Biochemist: A tryptophan sits in a loop of this bacterial DUF6892 domain-containing protein, between a tyrosine and an aspartate. That loop is part of the site for a 63-residue minibinder.

The target is: MKGEKIEFTDFNFKLAIIEELMYIKELIQPKFDIFEFVDSYKEREIDVEKEGYKAIPEAIEYFKELKIDKKFATEITQIYQDGGNDIYMNITPYWDGEDDSFNIEVYDDIKHFPNLKKMTLFSNDPKVYENLKLQGIDAVPL

The starting binder is: MIIEIVLDGRRVTLEKKDSGSIEVVDVEPSELLVELSEAFLSLPPGPQLMALRITRKAVRRQQ

In silico complex, binder last:
């Protein structure tokens, strides 16, 4: 049977979900580790010491291609964005937190997560929080 | 450079002097805290950023 997969509109929303499923709850295997990945990657040398200050393209590709089974949707009760999250460490290991590269821009993906009740977000846009609260979500900035 | 860390519920403030020495400013020093601070300051800038992000997250979760 083809496993039904979640179709995401916003990639940064997907990354926040991967944090919860892969790193917090450990429900998705294998757990992606950028240092292990670069050690085994054969198509080019990825030098984290030089490249880790920006998103590593091969890590972005990995997470864009990652399929998340719909059976995990009910496991999501919160989203918590923090620069110290494993997902961001595995994309931009030396990220300094000074840009909006991980900000969620479109929140349509909420429709996939019936138990999502709380969101802590990078966004500084007050309209984001007003709209999420109207949807019954306890949404606050980090 | 001033570094603040929380360990076992205690706040520790460290100052790295221009001479390279490290001083514990506001709590009784412990050998473990001094060694941790020296190890942090010996890291290249990238790993320092990783450690700071992890530490800030841990501090936020205590709140």
């Amino acid at each position: 049977m083809k496993g039904e997969k979640i179709e995401f509109t916003d990639f940064n929303f997907k990354l926040a979900i991967i944090e919860e499923l892969m790193y917090i709850k450990e429900l998705i295997q294998p757990k992606f580790d950028i240092f292990e990945f670069v050690d085994s990657y054969k198509e080019r040398e990825i030098d984290v010491e030089k490249e880790g200050y920006k998103a590593i393209p091969e890590a972005i590709e990995y997470f864009k291609e990652l399929k998340i089974d719909k059976k995990f949707a009910t496991e999501i009760t919160q989203i918590y964005q923090d620069g110290g999250n494993d997902i961001y460490m595995n994309i931009t290991p030396y990220w300094d937190g000074e840009d909006d590269s991980f900000n969620i821009e479109v929140y349509d993906d909420i429709k996939h997560f019936p138990n999502l009740k709380k969101m802590t977000l990078f966004s500084n846009d007050p309209k984001v929080y007003e709209n999420l609260k109207l949807q019954g979500i306890d949404a606050v900035p980090l | 450079m001033i570094i603040e860390i929380v360990l076992d519920g205690r706040r520790v403030t460290l100052e790295k002097k221009d001479s390279g020495s490290i001083e514990v400013v506001d709590v009784e020093p412990s050998e473990l805290l001094v060694e941790l601070s020296e190890a942090f300051l010996s890291l290249p800038p990238g790993p320092q950023l990783m450690a700071l992000r992890i530490t800030r997250k841990a501090v936020r979760r205590q709140q």

How do they meet?

Structural biologist: The binder's second helix lies across aromatic, hydrophobic and acidic residues of the target. All structures and binding changes here are computed predictions, not laboratory measurements. Each mutant is compared with the parent, meaning the best design so far.

Biochemist: Take L to S at position 49, where the binder's helix rests a leucine on target Y53, Y94 and D96. Does this disrupt association?

Structural biologist: No, predicted association is about the same, and the parent stays. Serine hydrogen-bonds to the backbone of target W95, while binder R61 picks up target Y80. These gains may offset the lost packing.

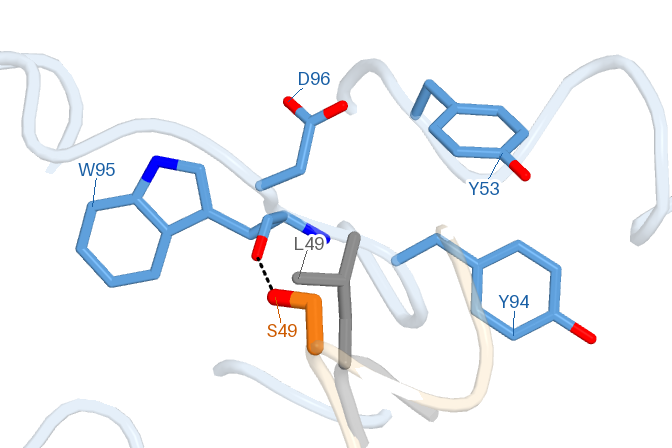
L to S at position 49, with the old side chain gray, the new one orange, and target Y53, Y94, W95 and D96 blue. In every panel, a dashed line is a polar contact in that particular model; the discussion ignores those that don't recur across predictions.

Biochemist: A turn along the helix, binder R53 hydrogen-bonds to the target backbone at G83, T92, P93 and W95, and lies against G83, M89 and W95. Is R to V at position 53 an improvement or a regression?

Structural biologist: A predicted regression, with no reliable placement of the binder. Valine is short and its side chain cannot donate hydrogen bonds, so it probably leaves those loops unanchored.

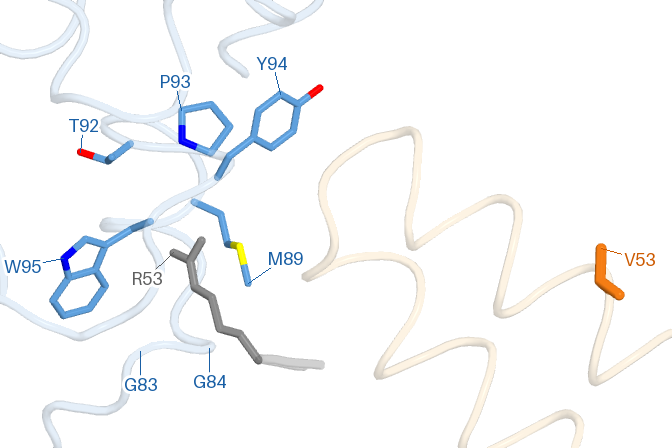
R to V at position 53, overlaid on the parent's pose beside target G83, M89, T92, P93 and W95.

Biochemist: Another turn along, binder K57 forms a salt bridge with target E19, hydrogen-bonds to N85 and touches D82 and G84. True or false: with K to V at position 57, the mutant binds less tightly.

Structural biologist: True, it is predicted to bind less tightly. Its pose is uncertain, but losing the charged amine beside an acidic patch is a plausible cost in this parent.

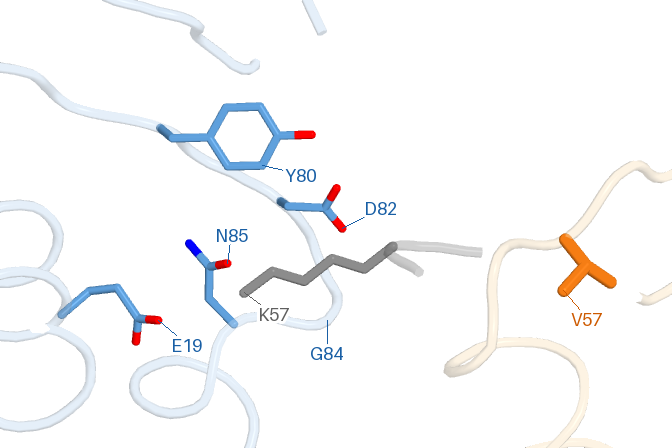
K to V at position 57, overlaid on the parent's pose near target E19, D82, G84 and N85.

Biochemist: What is the expected outcome of R to F at position 53 with K to N at position 57? These replace the binder's links to the target's loop backbone and to E19.

Structural biologist: Probably diminished binding, and no dependable pose emerges. Phenylalanine cannot supply arginine's hydrogen bonds, and asparagine lacks lysine's reach and charge. Either or both could be responsible.

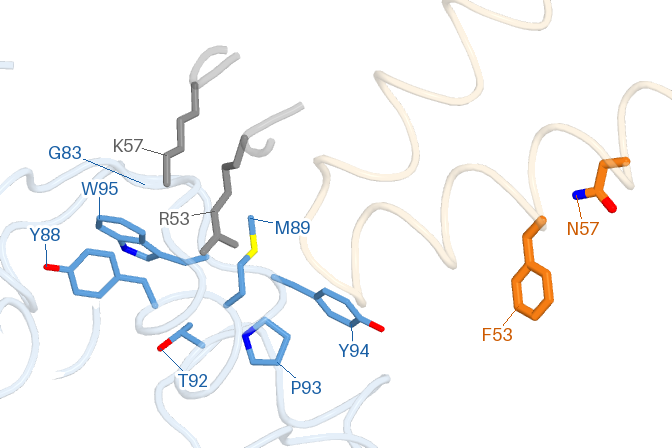
R to F at position 53 with K to N at position 57, overlaid on the parent's pose near target G83, Y88, M89 and W95.

Biochemist: Binder L32 sits in a loop with no steady target contact. Tell me whether L to D at position 32 gains or loses affinity.

Structural biologist: It gains predicted affinity and becomes the parent. Aspartate makes no steady contact either, so the interface contacts don't explain the gain.

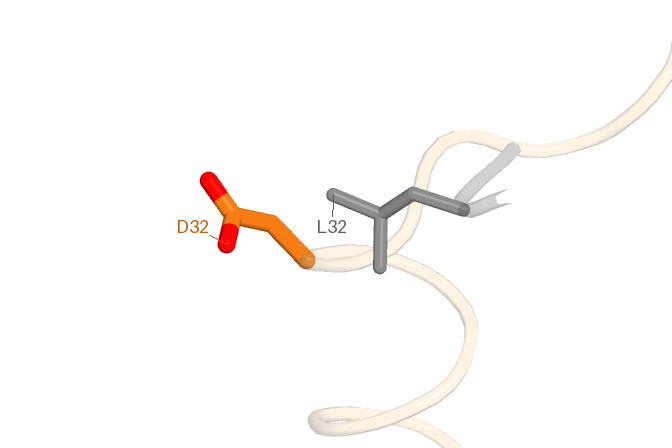
L to D at position 32, with the old binder overlaid on the new pose and no target residue close enough to draw.

Biochemist: Evaluate K to L at position 57, again replacing the lysine that bonds to target E19 and N85: better binder, worse binder, or equivalent?

Structural biologist: A far worse binder by prediction, with no trustworthy pose. Leucine offers hydrocarbon, as lysine's stem does, but that apparently cannot make up for the charged tip.

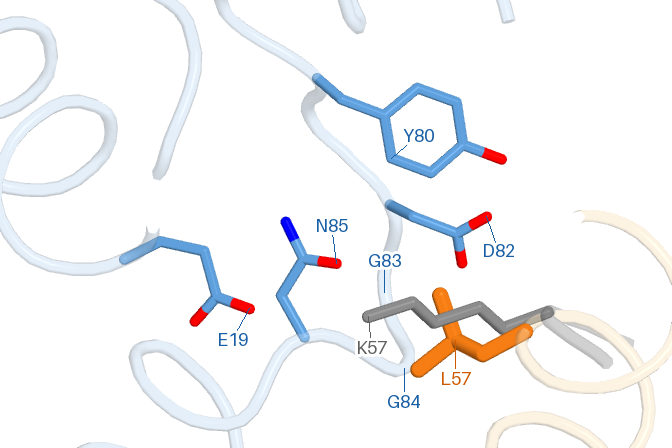
K to L at position 57, overlaid on the parent's pose near target E19, D82, G84 and N85.

Biochemist: In this parent, M50 on the binder's helix nestles against target M89, P93 and Y94. Does M to F at position 50 disrupt association?

Structural biologist: Yes, modelled association is weakened, and the binder's placement is unclear. Both residues are hydrophobic, so shape may be the issue: flexible methionine can adapt where a rigid ring cannot.

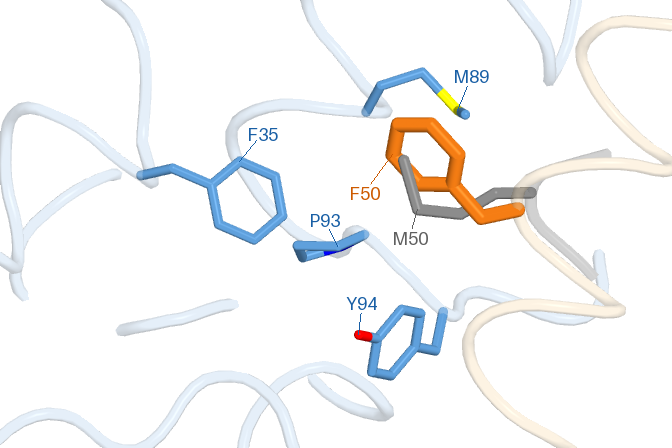
M to F at position 50, with target F35, M89, P93 and Y94.

Biochemist: Now pair P to L at position 45 with K to V at position 57. The proline, early in the helix, only grazes target Y53, and the lysine bonds to target E19 and N85. Improvement or regression?

Structural biologist: A large predicted improvement, and both mutations pass into the parent. L45 still only brushes target Y53, while V57 touches target D82 and G84 without lysine's polar bonds. Binder S21 and M50 gain contact with target F35, and binder R60 packs against target D82. Packing is lost between binder L49 and target Y53, and between binder R53 and target G83. Replacing proline may let the helix settle differently, though this pair alone cannot assign credit.

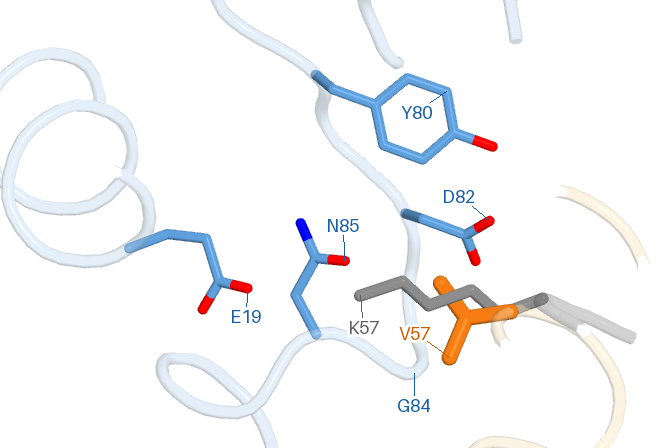
K to V at position 57, with target E19, Y80, D82, G84 and N85.

Biochemist: S21, on the binder's third strand, now touches target F35, and M50 meets target F35, M89, P93 and Y94. True or false: S to R at position 21 with M to R at position 50 loosens binding.

Structural biologist: True, predicted binding is far weaker, and no clear pose emerges. Two long, charged side chains probably suit this hydrophobic patch poorly, but their effects can't be separated.

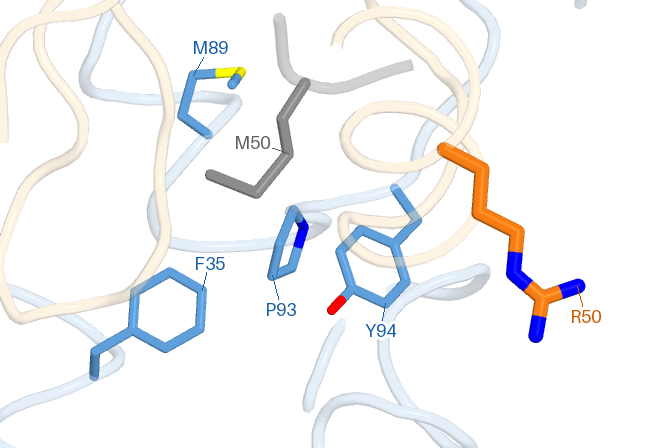
M to R at position 50, overlaid on the parent's pose near target F35, M89, P93 and Y94.

Biochemist: Binder V57 rests on target D82 and G84. What is the expected outcome of V to K at position 57?

Structural biologist: Probably improved binding, and this becomes the parent. Lysine regains its salt bridge to target E19 and hydrogen bond to N85, while binder R61 gives up its own bonds to them. Binder L45 now packs against target Y53 and binder R53 against target G83, though R60 loses its packing on target D82.

Lysine thus beats valine in both backgrounds, likely through those polar bonds. That points to leucine at 45 as the source of the earlier large gain, which came despite the valine.

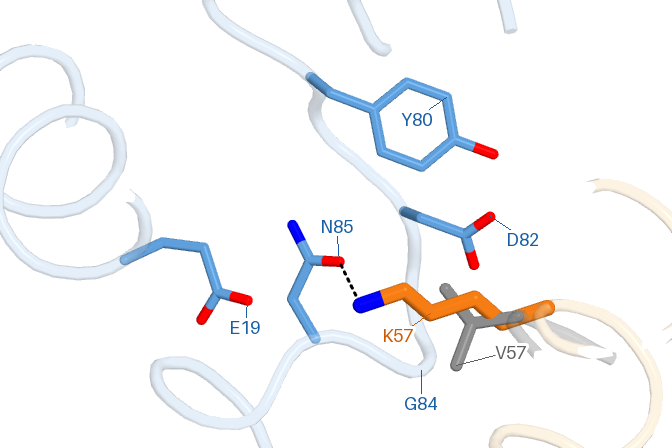
V to K at position 57, with target E19, Y80, D82, G84 and N85.

Biochemist: Consider G to S at position 20 with K to E at position 57. The glycine, on the third strand, skims target F35, and the lysine pairs with target E19. Does the mutant gain or lose affinity?

Structural biologist: It loses a great deal of predicted affinity and cannot be placed reliably. Target E19 and D82 would likely repel glutamate, although the serine may also contribute.

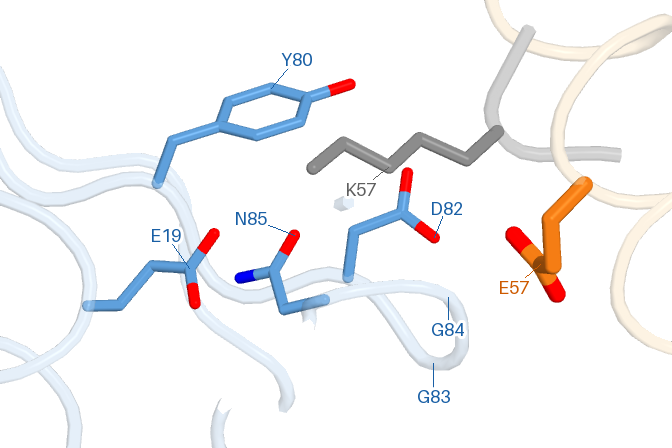
K to E at position 57, with target E19, D82, G84 and N85.

Biochemist: Binder S19, in a loop, lightly touches target F35, and R61, late in the helix, lies against target Y80. Evaluate S to G at position 19 with R to H at position 61: better, worse or equivalent?

Structural biologist: Far worse, as computed. Histidine keeps the Y80 contact, but glycine has no steady partner. Binder S21 loses target F35, and K57 stops packing against target N85. Glycine might loosen the loop leading into S21, but neither mutation is tested alone.

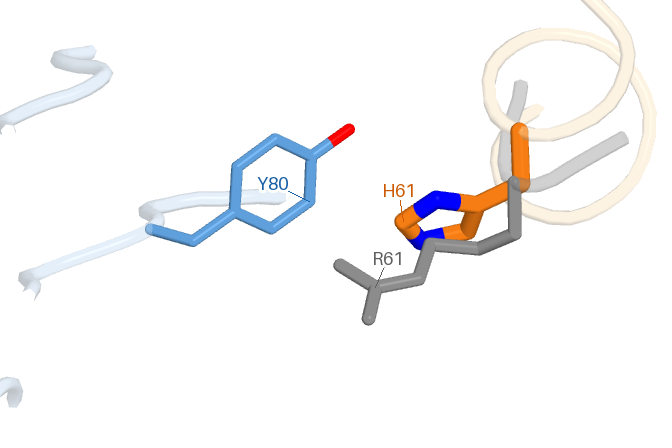
R to H at position 61, with target Y80.

Biochemist: Binder M50 occupies the hydrophobic patch, while R60, further along the helix, forms a salt bridge with target D82 and touches L142. Does M to R at position 50 with R to L at position 60 disrupt association?

Structural biologist: Yes, predicted association is severely disrupted. R50 still touches target F35, M89 and Y94 and hydrogen-bonds to the backbone of M89 and P93, but L60 has no steady contact. The pose shifts, giving binder R56 and K57 salt bridges to target D82 and D86, respectively. Meanwhile binder R53 loses its bonds to target T92 and P93, and L45 leaves target Y53. Whichever mutation drives this, the new bonds apparently fail to repay the old ones.

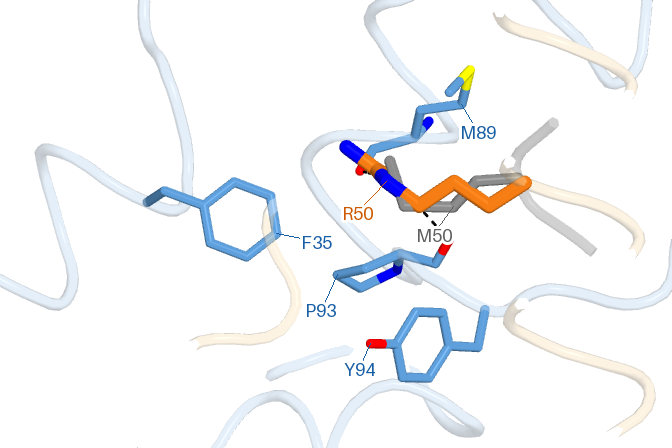
M to R at position 50, with target F35, M89, P93 and Y94.

Biochemist: Near the helix's start, binder G46 makes a backbone hydrogen bond to target Y53. Is G to T at position 46 an improvement or a regression?

Structural biologist: A large predicted regression. Threonine hydrogen-bonds to target E49 and touches Y94, but the original bond disappears. Binder L45, P47 and L49 also lose their packing on target Y53, Y94 and D96, respectively. Glycine's lack of a side chain probably lets this end of the helix sit close.

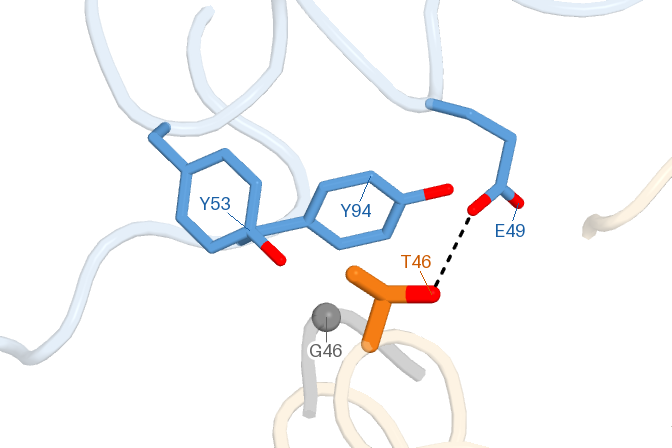
G to T at position 46, with target E49, Y53 and Y94.

Biochemist: Binder L45 leans on target Y53, and K57 bonds to target E19 and N85. True or false: L to I at position 45 with K to I at position 57 gives looser binding.

Structural biologist: True, computed binding is much looser, with no credible pose. Losing lysine's charge is a likely cost, and isoleucine, which branches next to the backbone, may suit the helix less well. Each mutation's share is unknown.

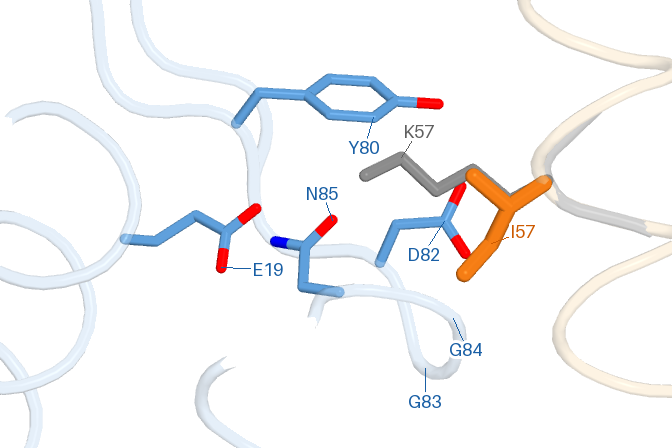
K to I at position 57, overlaid on the parent's pose near target E19, D82, G84 and N85.

Biochemist: What is the expected outcome of L to F at position 45 with L to S at position 49? Those leucines touch target Y53 and D96, respectively.

Structural biologist: Probably diminished binding. Phenylalanine keeps contact with target Y53, and serine again bonds to the backbone of target W95. However, binder R53 loses its bond to target T92, and R61 leaves target Y80. Serine alone made little difference earlier, which casts suspicion on the bulky ring, though the parent has changed since.

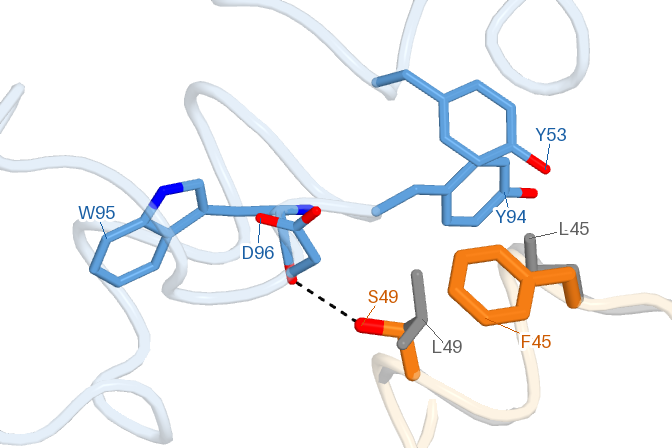
L to F at position 45 and L to S at position 49, with target Y53, Y94, W95 and D96.

Biochemist: Which design is best overall?

Structural biologist: The one with L to D at position 32 and P to L at position 45, with lysine restored at 57. It is predicted to bind far better than the start, and its interface is modelled with confidence.

Its sequence is: MIIEIVLDGRRVTLEKKDSGSIEVVDVEPSEDLVELSEAFLSLPLGPQLMALRITRKAVRRQQ

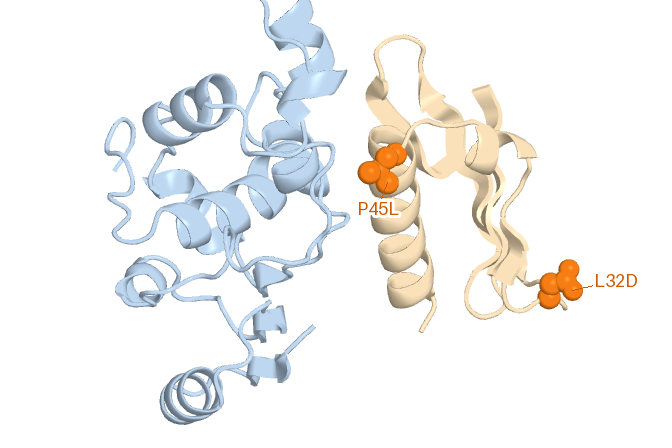
The whole final complex, with the target pale blue, the binder pale orange, and side chains that differ from the start as orange spheres.

Biochemist: So what does this target want from a binder?

Structural biologist: The predictions favor a helix with a closely fitting, nonpolar beginning and a positively charged end. At the beginning, they favor leucine at 45 and glycine at 46 against target Y53, with binder P47 on target Y94 and a flexible methionine at 50 among target F35, M89, P93 and Y94. Further along, they favor arginine at 53 to bond with the target's loop backbone, and lysine at 57 for target E19 and N85.

Binder S21, R60 and R61 add contacts with target F35, D82 and Y80, respectively, though their individual worth is untested. Position 49 tolerates serine in the starting design, and aspartate at 32 is favored without any steady contact.

The predictions argue against threonine at 46, phenylalanine at 50, valine at 53, or trading away the charge at 57. Arginine at 50 also looks unfavorable, although it appears only alongside other mutations.